The target is a bacterial transposase IS200-like domain-containing protein.

Target sequence: MPGTYSQILLHIVYSTKHREPWITDDIAERLYSYIGGIVRAEGGSLYSIGGIEDHVHLYLRWKPGTAVSDLMRTVKARSSLWIHNTFPHMAAFAWQEGYSVFSVSKSQEDAVKRYIATQAEHHQKGDFKSELLRLLRAHGVEFEERYVFD

Starting nanobody, numbered sequentially along the chain: QVQLQESGGGLVQAGGSLRLSCAASGRTFSRFTMGWFRQAPGKEREFVTAIFGSGGLTNYADSVKGRFTISRDNAKNTAYLQMNSLKPEDTAVYYCAGTSNYFSTFDEFYRYWGQGTQVTVSS

Modelled complex:
């Protein structure tokens, strides 16, 4: 509809199933390119995509007419199929069930993007669990720690 | 270590064209996202464009869409910025930047930076 104005900024984080380190340097860019293409085809504006071996960060502007869950279902389904078809040795690849999504005000955008960029530079073994807990607390999401990790 | 060096800047009349180059030294250029940023005097550095190592994703700032084109030649470890239909508002120091593991329009994600090359567009 003409005349509709929106600024829906989303930080989305999700991992491989069991945090298996599937997303090695030699596949990461092709995978991120594929996912970025899905985001654009679904009508999103992709600002950032990346991560390390066991999880992905997306930062994007989304549209008001479609649920974020529809985007993520499409991203996970199509990228899993693409991985299985492209890399025969990754037949066991799977994403975790679920994802985390956080709204970002334009005034807080600088802080959020610096946070994401800093985490990418300081990855350590087991750090995704700690990172996710900090994100959940920082955004005021209620959770029980024993249920956050699959 | 990765070092980046820009070239191709200079003085050009409005409506003209320039091509900037960013030569990279070091390993794994083909896995780096390469970005171009610019900074006019007294202004914050702003995003111009970026390209994935594979060339599979590109993005452009609205102010340059249709006029600027980013490309890369992984065999020569070089990224290019073709700037057409230049305007006085394009006058700035242009910086090449690189990073791994992310594609981003935000300069905070870029780990490696060139020294910059001046582009001046006269009326």
């Amino acid at each position: 509809m003409p005349g509709t104005y929106s600024q829906i900024l989303l930080h989305i984080v999700y991992s491989t199933k069991h945090r298996e380190p599937w997303i090695t340097d030699d596949i990461a860019e092709r995978l991120y390119s594929y996912i970025g293409g899905i985001v654009r085809a679904e009508g999103g504006s992709l600002y950032s995509i990346g991560g390390i071996e066991d999880h992905v960060h997306l930062y994007l502007r989304w549209k008001p007419g479609t649920a974020v869950s529809d985007l993520m279902r499409t991203v996970k389904a199509r990228s899993s199929l693409w991985i299985h078809n492209t890399f025969p040795h990754m037949a066991a690849f799977a994403w975790q069930e679920g994802y985390s999504v956080f709204s970002v005000s334009k005034s807080q955008e600088d802080a959020v993007k610096r946070y994401i960029a800093t985490q990418a530079e300081h990855h350590q073994k087991g750090d995704f669990k700690s990172e996710l807990l900090r994100l959940l607390r920082a955004h005021g999401v209620e959770f029980e720690e024993r249920y956050v990790f699959d | 270590q990765v070092q980046l060096q820009e070239s191709g800047g200079g003085l050009v009349q409005a409506g003209g064209s320039l091509r900037l180059s960013c030569a990279a030294s070091g390993r794994t250029f083909s896995r780096f996202t390469m970005g171009w940023f610019r900074q006019a005097p007294g202004k914050e550095r702003e995003f111009v464009t970026a390209i994935f190592g594979s060339g599979g994703l590109t993005n452009y700032a609205d102010s340059v869409k249709g006029r600027f084109t980013i490309s890369r030649d992984n065999a020569k470890n070089t990224a290019y910025l073709q700037m057409n239909s230049l305007k006085p508002e394009d006058t700035a120091v242009y910086y090449c930047a690189g990073t791994s593991n992310y594609f981003s329009t935000f300069d905070e994600f870029y780990r490696y930076w060139g020294q910059g090359t001046q582009v001046t567009v006269s009326s």

All structures and binding outcomes here are computed predictions, not experimental measurements.

The first mutant is F103→L + E108→R, both in the nanobody's CDR3, and the modelled interface deteriorates sharply. In the parent sequence, meaning the best design so far, F103 shares a backbone hydrogen bond with target I49. E108 forms a salt bridge with target K113 and rests against R114. Arginine would put a positive charge beside both, a plausible problem, but the mutant cannot be placed reliably on the target and either change could be responsible.

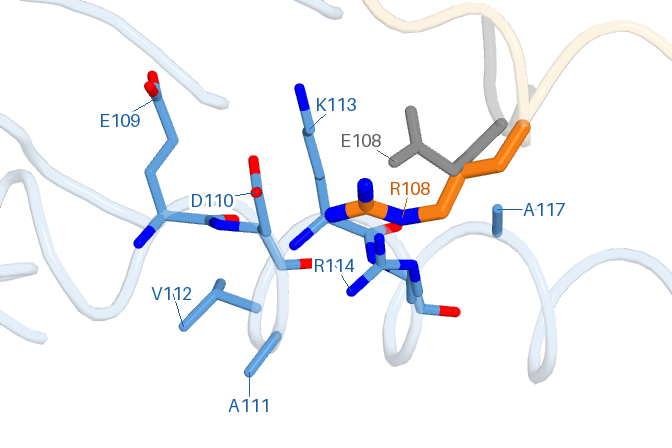
E108→R overlaid on the parent pose, with the old side chain in gray, the new one in orange, and target residues including D110, K113 and R114 in blue. Dashes in these pictures mark polar contacts in a single prediction; the description keeps to bonds found in a majority of the models.

With F52→L + Y102→W, the modelled interface improves. In CDR2, leucine keeps the contacts with target E29 and S33 but loses Y32, while binder S54 gives up a hydrogen bond to E29. Tryptophan takes the tyrosine's place against target I49, G50, H57, I116 and A120, trading G51 for S48, and binder F103 gains packing against I49. The larger ring may fill this mostly nonpolar site better, though neither change is tested alone. Both enter the parent sequence.

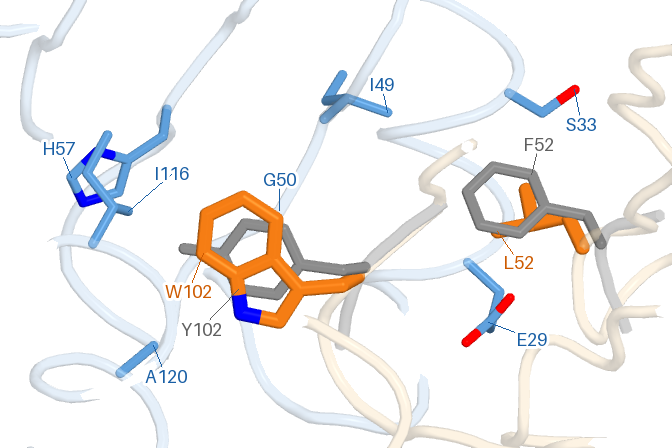
Y102→W + F52→L, with target E29, S33, I49, H57 and I116.

W102→L + T105→M is predicted to be very damaging. Leucine offers much less surface to the site that W102 fills. Methionine replaces a compact, branched residue that lies against target Y47 and hydrogen-bonds to its backbone. Either could loosen CDR3's hold on the target strand, and no dependable binding pose emerges.

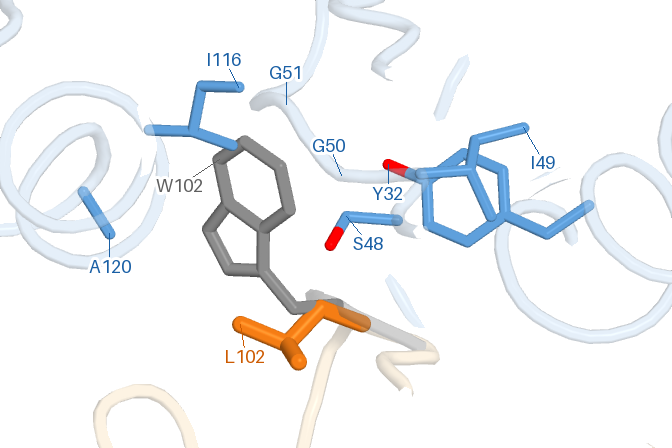
W102→L among target I49, G50, I116 and A120.

The single CDR1 change R31→F makes the modelled interface deteriorate severely. R31 touches target D25, an acidic neighbor that plausibly suits arginine better than a nonpolar ring. Still, that contact hardly explains why the placement of the whole nanobody becomes uncertain.

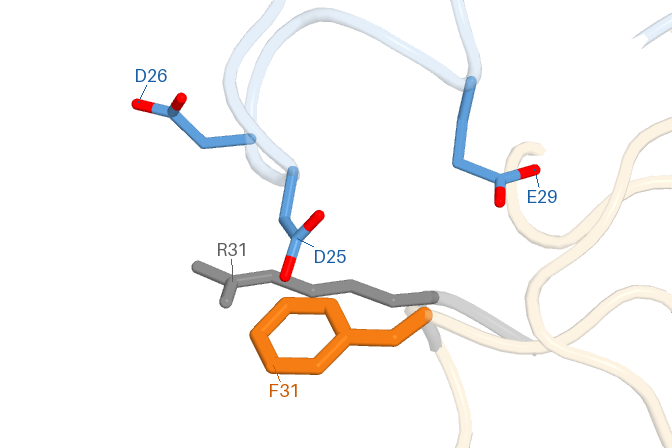
R31→F overlaid on the parent pose, near target D25, D26 and E29.

Next comes L57→Q + T58→I + S104→N + E108→M, which is predicted to be highly damaging. In the parent sequence, L57 lies against target S33 and G36, the T58 backbone bonds to target R40, S104 hydrogen-bonds to target S48, and E108 contacts target K113. The mutant makes a packing residue polar, enlarges the serine and removes a negative charge beside a lysine. Without a trustworthy pose, these effects cannot be separated.

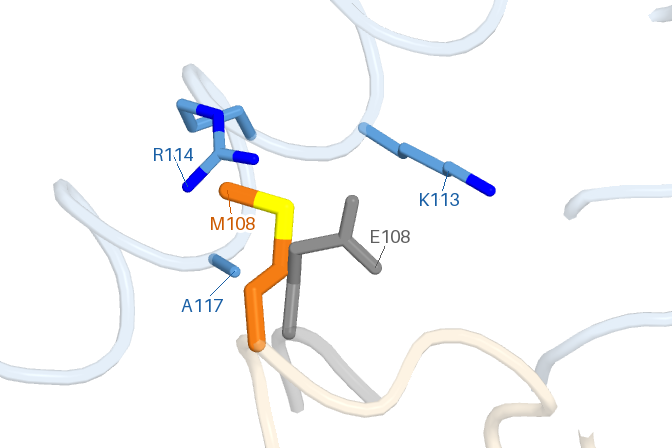
E108→M on the parent pose, beside target K113, R114 and A117.

For W102→L + F103→Q, the modelled interface deteriorates greatly. Two adjacent aromatic rings disappear: W102 from its site by target H57 and I116, and F103 from against target L46 and I49. Glutamine could in principle keep the backbone bond to I49, but it is a poor substitute for nonpolar packing. Both mutants carrying L102 lack a settled pose, which suggests a need for a large ring, although each has another change.

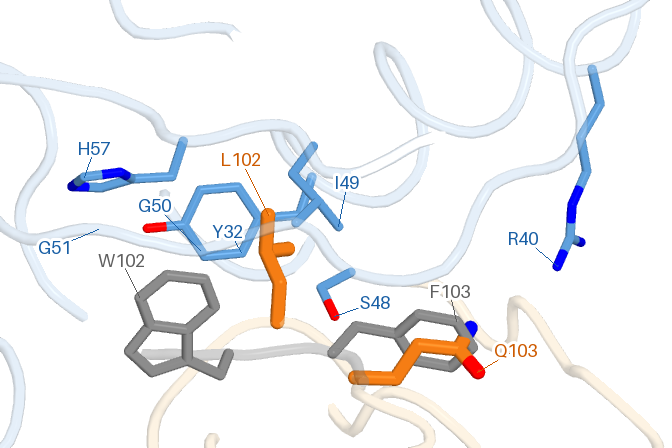
W102→L + F103→Q on the parent pose, with target R40, I49, G50 and H57.

R31→H + N101→T + S104→V + F109→S is predicted to do heavy damage, and leaves the binding pose unresolved. Valine lacks the hydroxyl that S104 can offer target S48, and serine cannot match the nonpolar contact of F109 with target I116 and A117. The contact of R31 with target D25 and the backbone bond from N101 to target G51 may also suffer, so no single cause stands out.

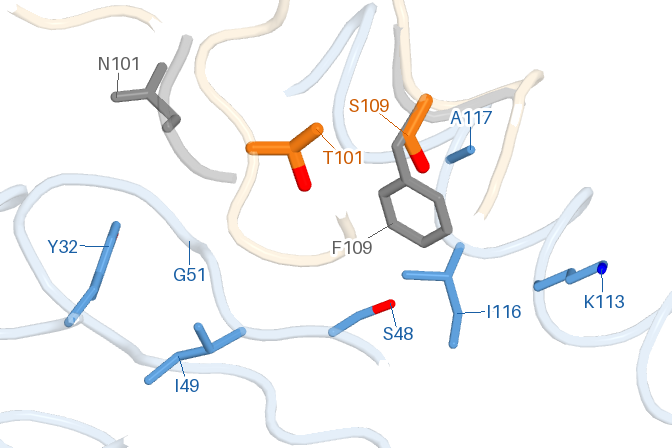
N101→T + F109→S overlaid on the parent pose, with target G51, I116 and A117.

With F32→D + L57→G + F103→W + F106→M, the modelled interface deteriorates drastically. F32 has no stable target contact, though a charge there might disturb CDR1. Glycine removes the side chain facing target S33 and G36, tryptophan adds bulk by target L46 and I49, and methionine replaces a ring lying against target Y47, Y59, E109 and K113. Any of these might explain why the mutant has no convincing placement.

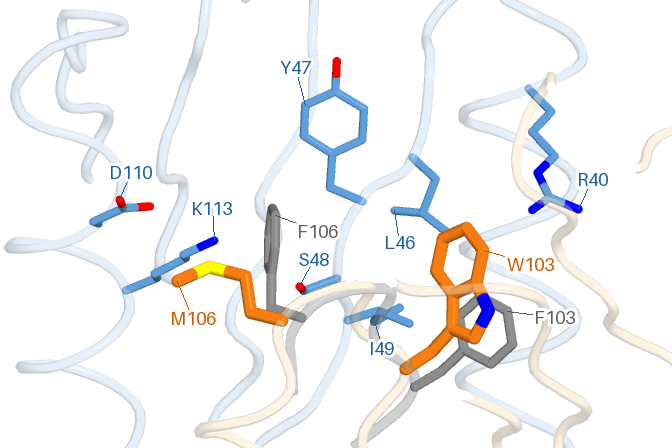
F106→M + F103→W on the parent pose, with target L46, Y47, I49 and K113.

On its own, N101→G is predicted to be strongly damaging. N101 pairs its backbone with that of target G51. Glycine can make the same kind of bond, but its flexibility may unsettle the loop in this particular sequence. The new pose is too uncertain to check that idea.

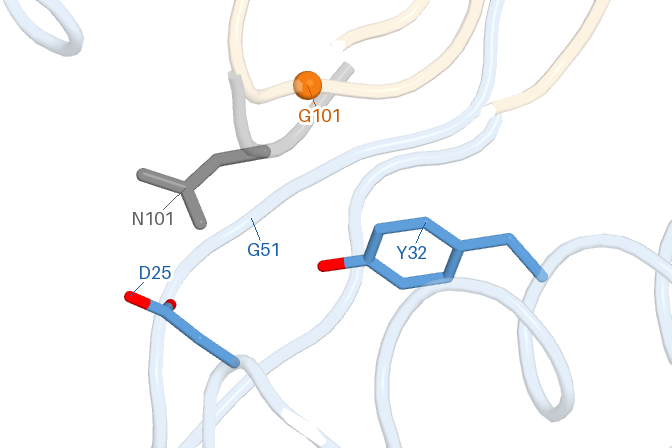
N101→G on the parent pose, near target D25, Y32 and G51.

R31→Y brings a large deterioration in the modelled interface. Tyrosine has a hydroxyl to offer target D25, yet like phenylalanine it yields no reliable pose. Together, the two mutants suggest that arginine's charge or flexible reach matters here.

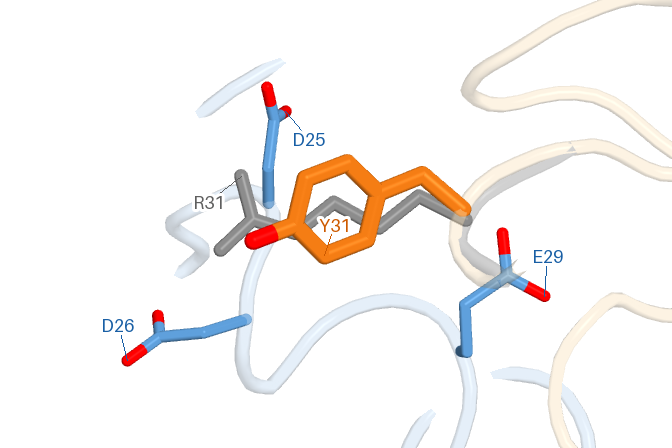
R31→Y on the parent pose, beside target D25, D26 and E29.

G56→I, in CDR2, is predicted to be damaging, though less severely. The glycine backbone hydrogen-bonds to target S33, whereas isoleucine only grazes that residue. Binder W102 also loses its contact with target S48. A branched side chain may hinder a backbone shape that glycine adopts easily.

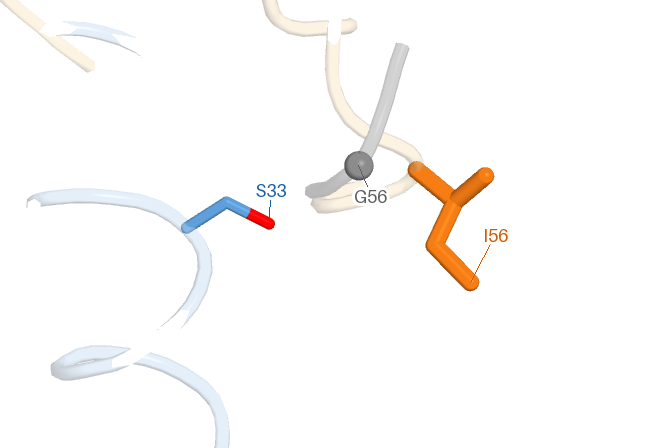
G56→I next to target S33.

The mutant F32→S + S54→Y + N101→W + S104→T is predicted to be very damaging. In the parent sequence, F32 has no stable target contact and S54 only skims target E29, while N101 bonds to the backbone of target G51 and S104 hydrogen-bonds to target S48. Added bulk at 54, 101 or 104 may crowd the interface, but the mutant's pose is too uncertain to tell.

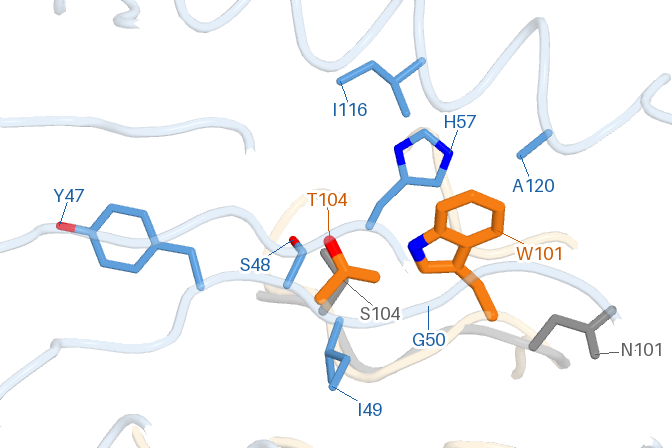
N101→W + S104→T on the parent pose, with target S48, I49, G50 and H57.

With L52→F + T99→L + N101→G + T105→V, the modelled interface improves. The restored F52 regains target Y32, and V105 keeps both the backbone bond and the packing with target Y47, consistent with its threonine-like shape. L99 makes no lasting target contact, while G101 loses the bond to target G51 and only brushes Y32. Elsewhere, S54 recovers its hydrogen bond to target E29 and W102 trades target S48 for G51, but G56 loses its bond to target S33 and F103 its packing on target I49.

N101→G is predicted to be very damaging alone, so its effect appears to depend on the accompanying changes, and the contacts do not reveal which one compensates. All four pass into the parent sequence.

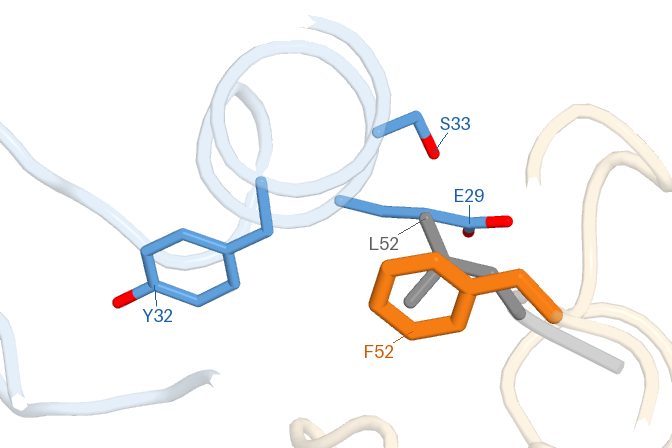
L52→F with target E29, Y32 and S33.

F109→V is predicted to be advantageous and joins the parent sequence. Valine keeps target I116 and A117, gives up S48 and A120, and picks up K113. Meanwhile, binder L57 gains a backbone hydrogen bond to target S33, F103 gains packing with target L46, and W102 loses target G51. This change is isolated, so it earns the credit. A smaller nonpolar residue may let the nanobody settle more comfortably against the target helix.

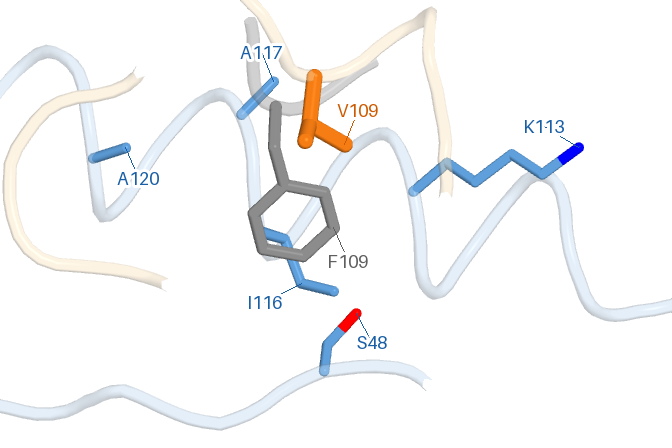
F109→V with target S48, K113, I116, A117 and A120.

Under F52→H + F106→L + E108→W + V109→I, the modelled interface deteriorates steeply. Histidine puts a more polar ring by target E29 and Y32, leucine removes the aromatic surface against target Y47, tryptophan cannot keep the salt bridge to target K113, and isoleucine adds bulk by target I116 and A117. No credible pose remains to show which matters most.

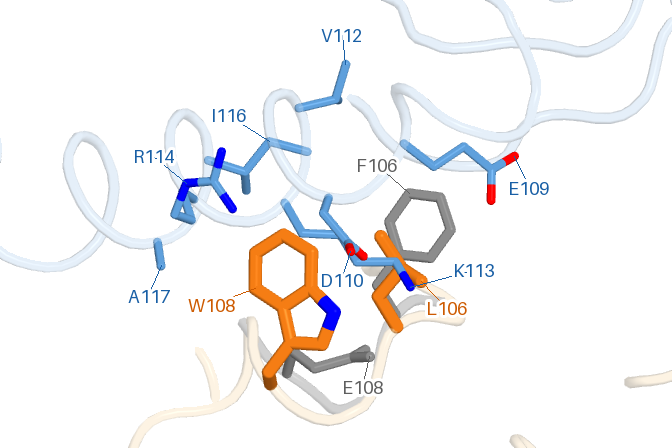
F106→L + E108→W on the parent pose, with target D110, K113, R114 and I116.

The best design is therefore the one carrying T99→L + N101→G + Y102→W + T105→V + F109→V, with a modelled interface greatly improved over the start.

Final sequence: QVQLQESGGGLVQAGGSLRLSCAASGRTFSRFTMGWFRQAPGKEREFVTAIFGSGGLTNYADSVKGRFTISRDNAKNTAYLQMNSLKPEDTAVYYCAGLSGWFSVFDEVYRYWGQGTQVTVSS

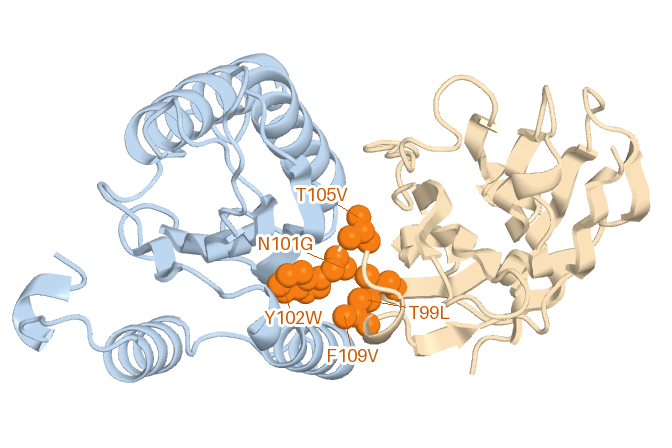
The final complex, with the target in pale blue, the nanobody in pale orange, and side chains that differ from the start as orange spheres.

The predictions favor a CDR3 that runs along the target strand, with binder positions 103 and 105 bonded to the backbones of target I49 and Y47. The preferred side chains there are tryptophan at 102, phenylalanine at 103 and 106, serine at 104, and a compact branched residue at 105. Against the target helix, the predictions favor valine at 109 and a glutamate at 108 that can pair with target K113. In CDR2, the best design rests F52 on target Y32, hydrogen-bonds G53 and S54 to target E29, and sets L57 against target S33.

The clearest things to avoid in these models are phenylalanine or tyrosine at binder position 31 and isoleucine at 56. Shrinking the CDR3 rings at 102, 103 or 106, or replacing S104 or E108, also looks risky, though that evidence comes only from combined changes. Glycine at 101 is favored only in the company of other changes.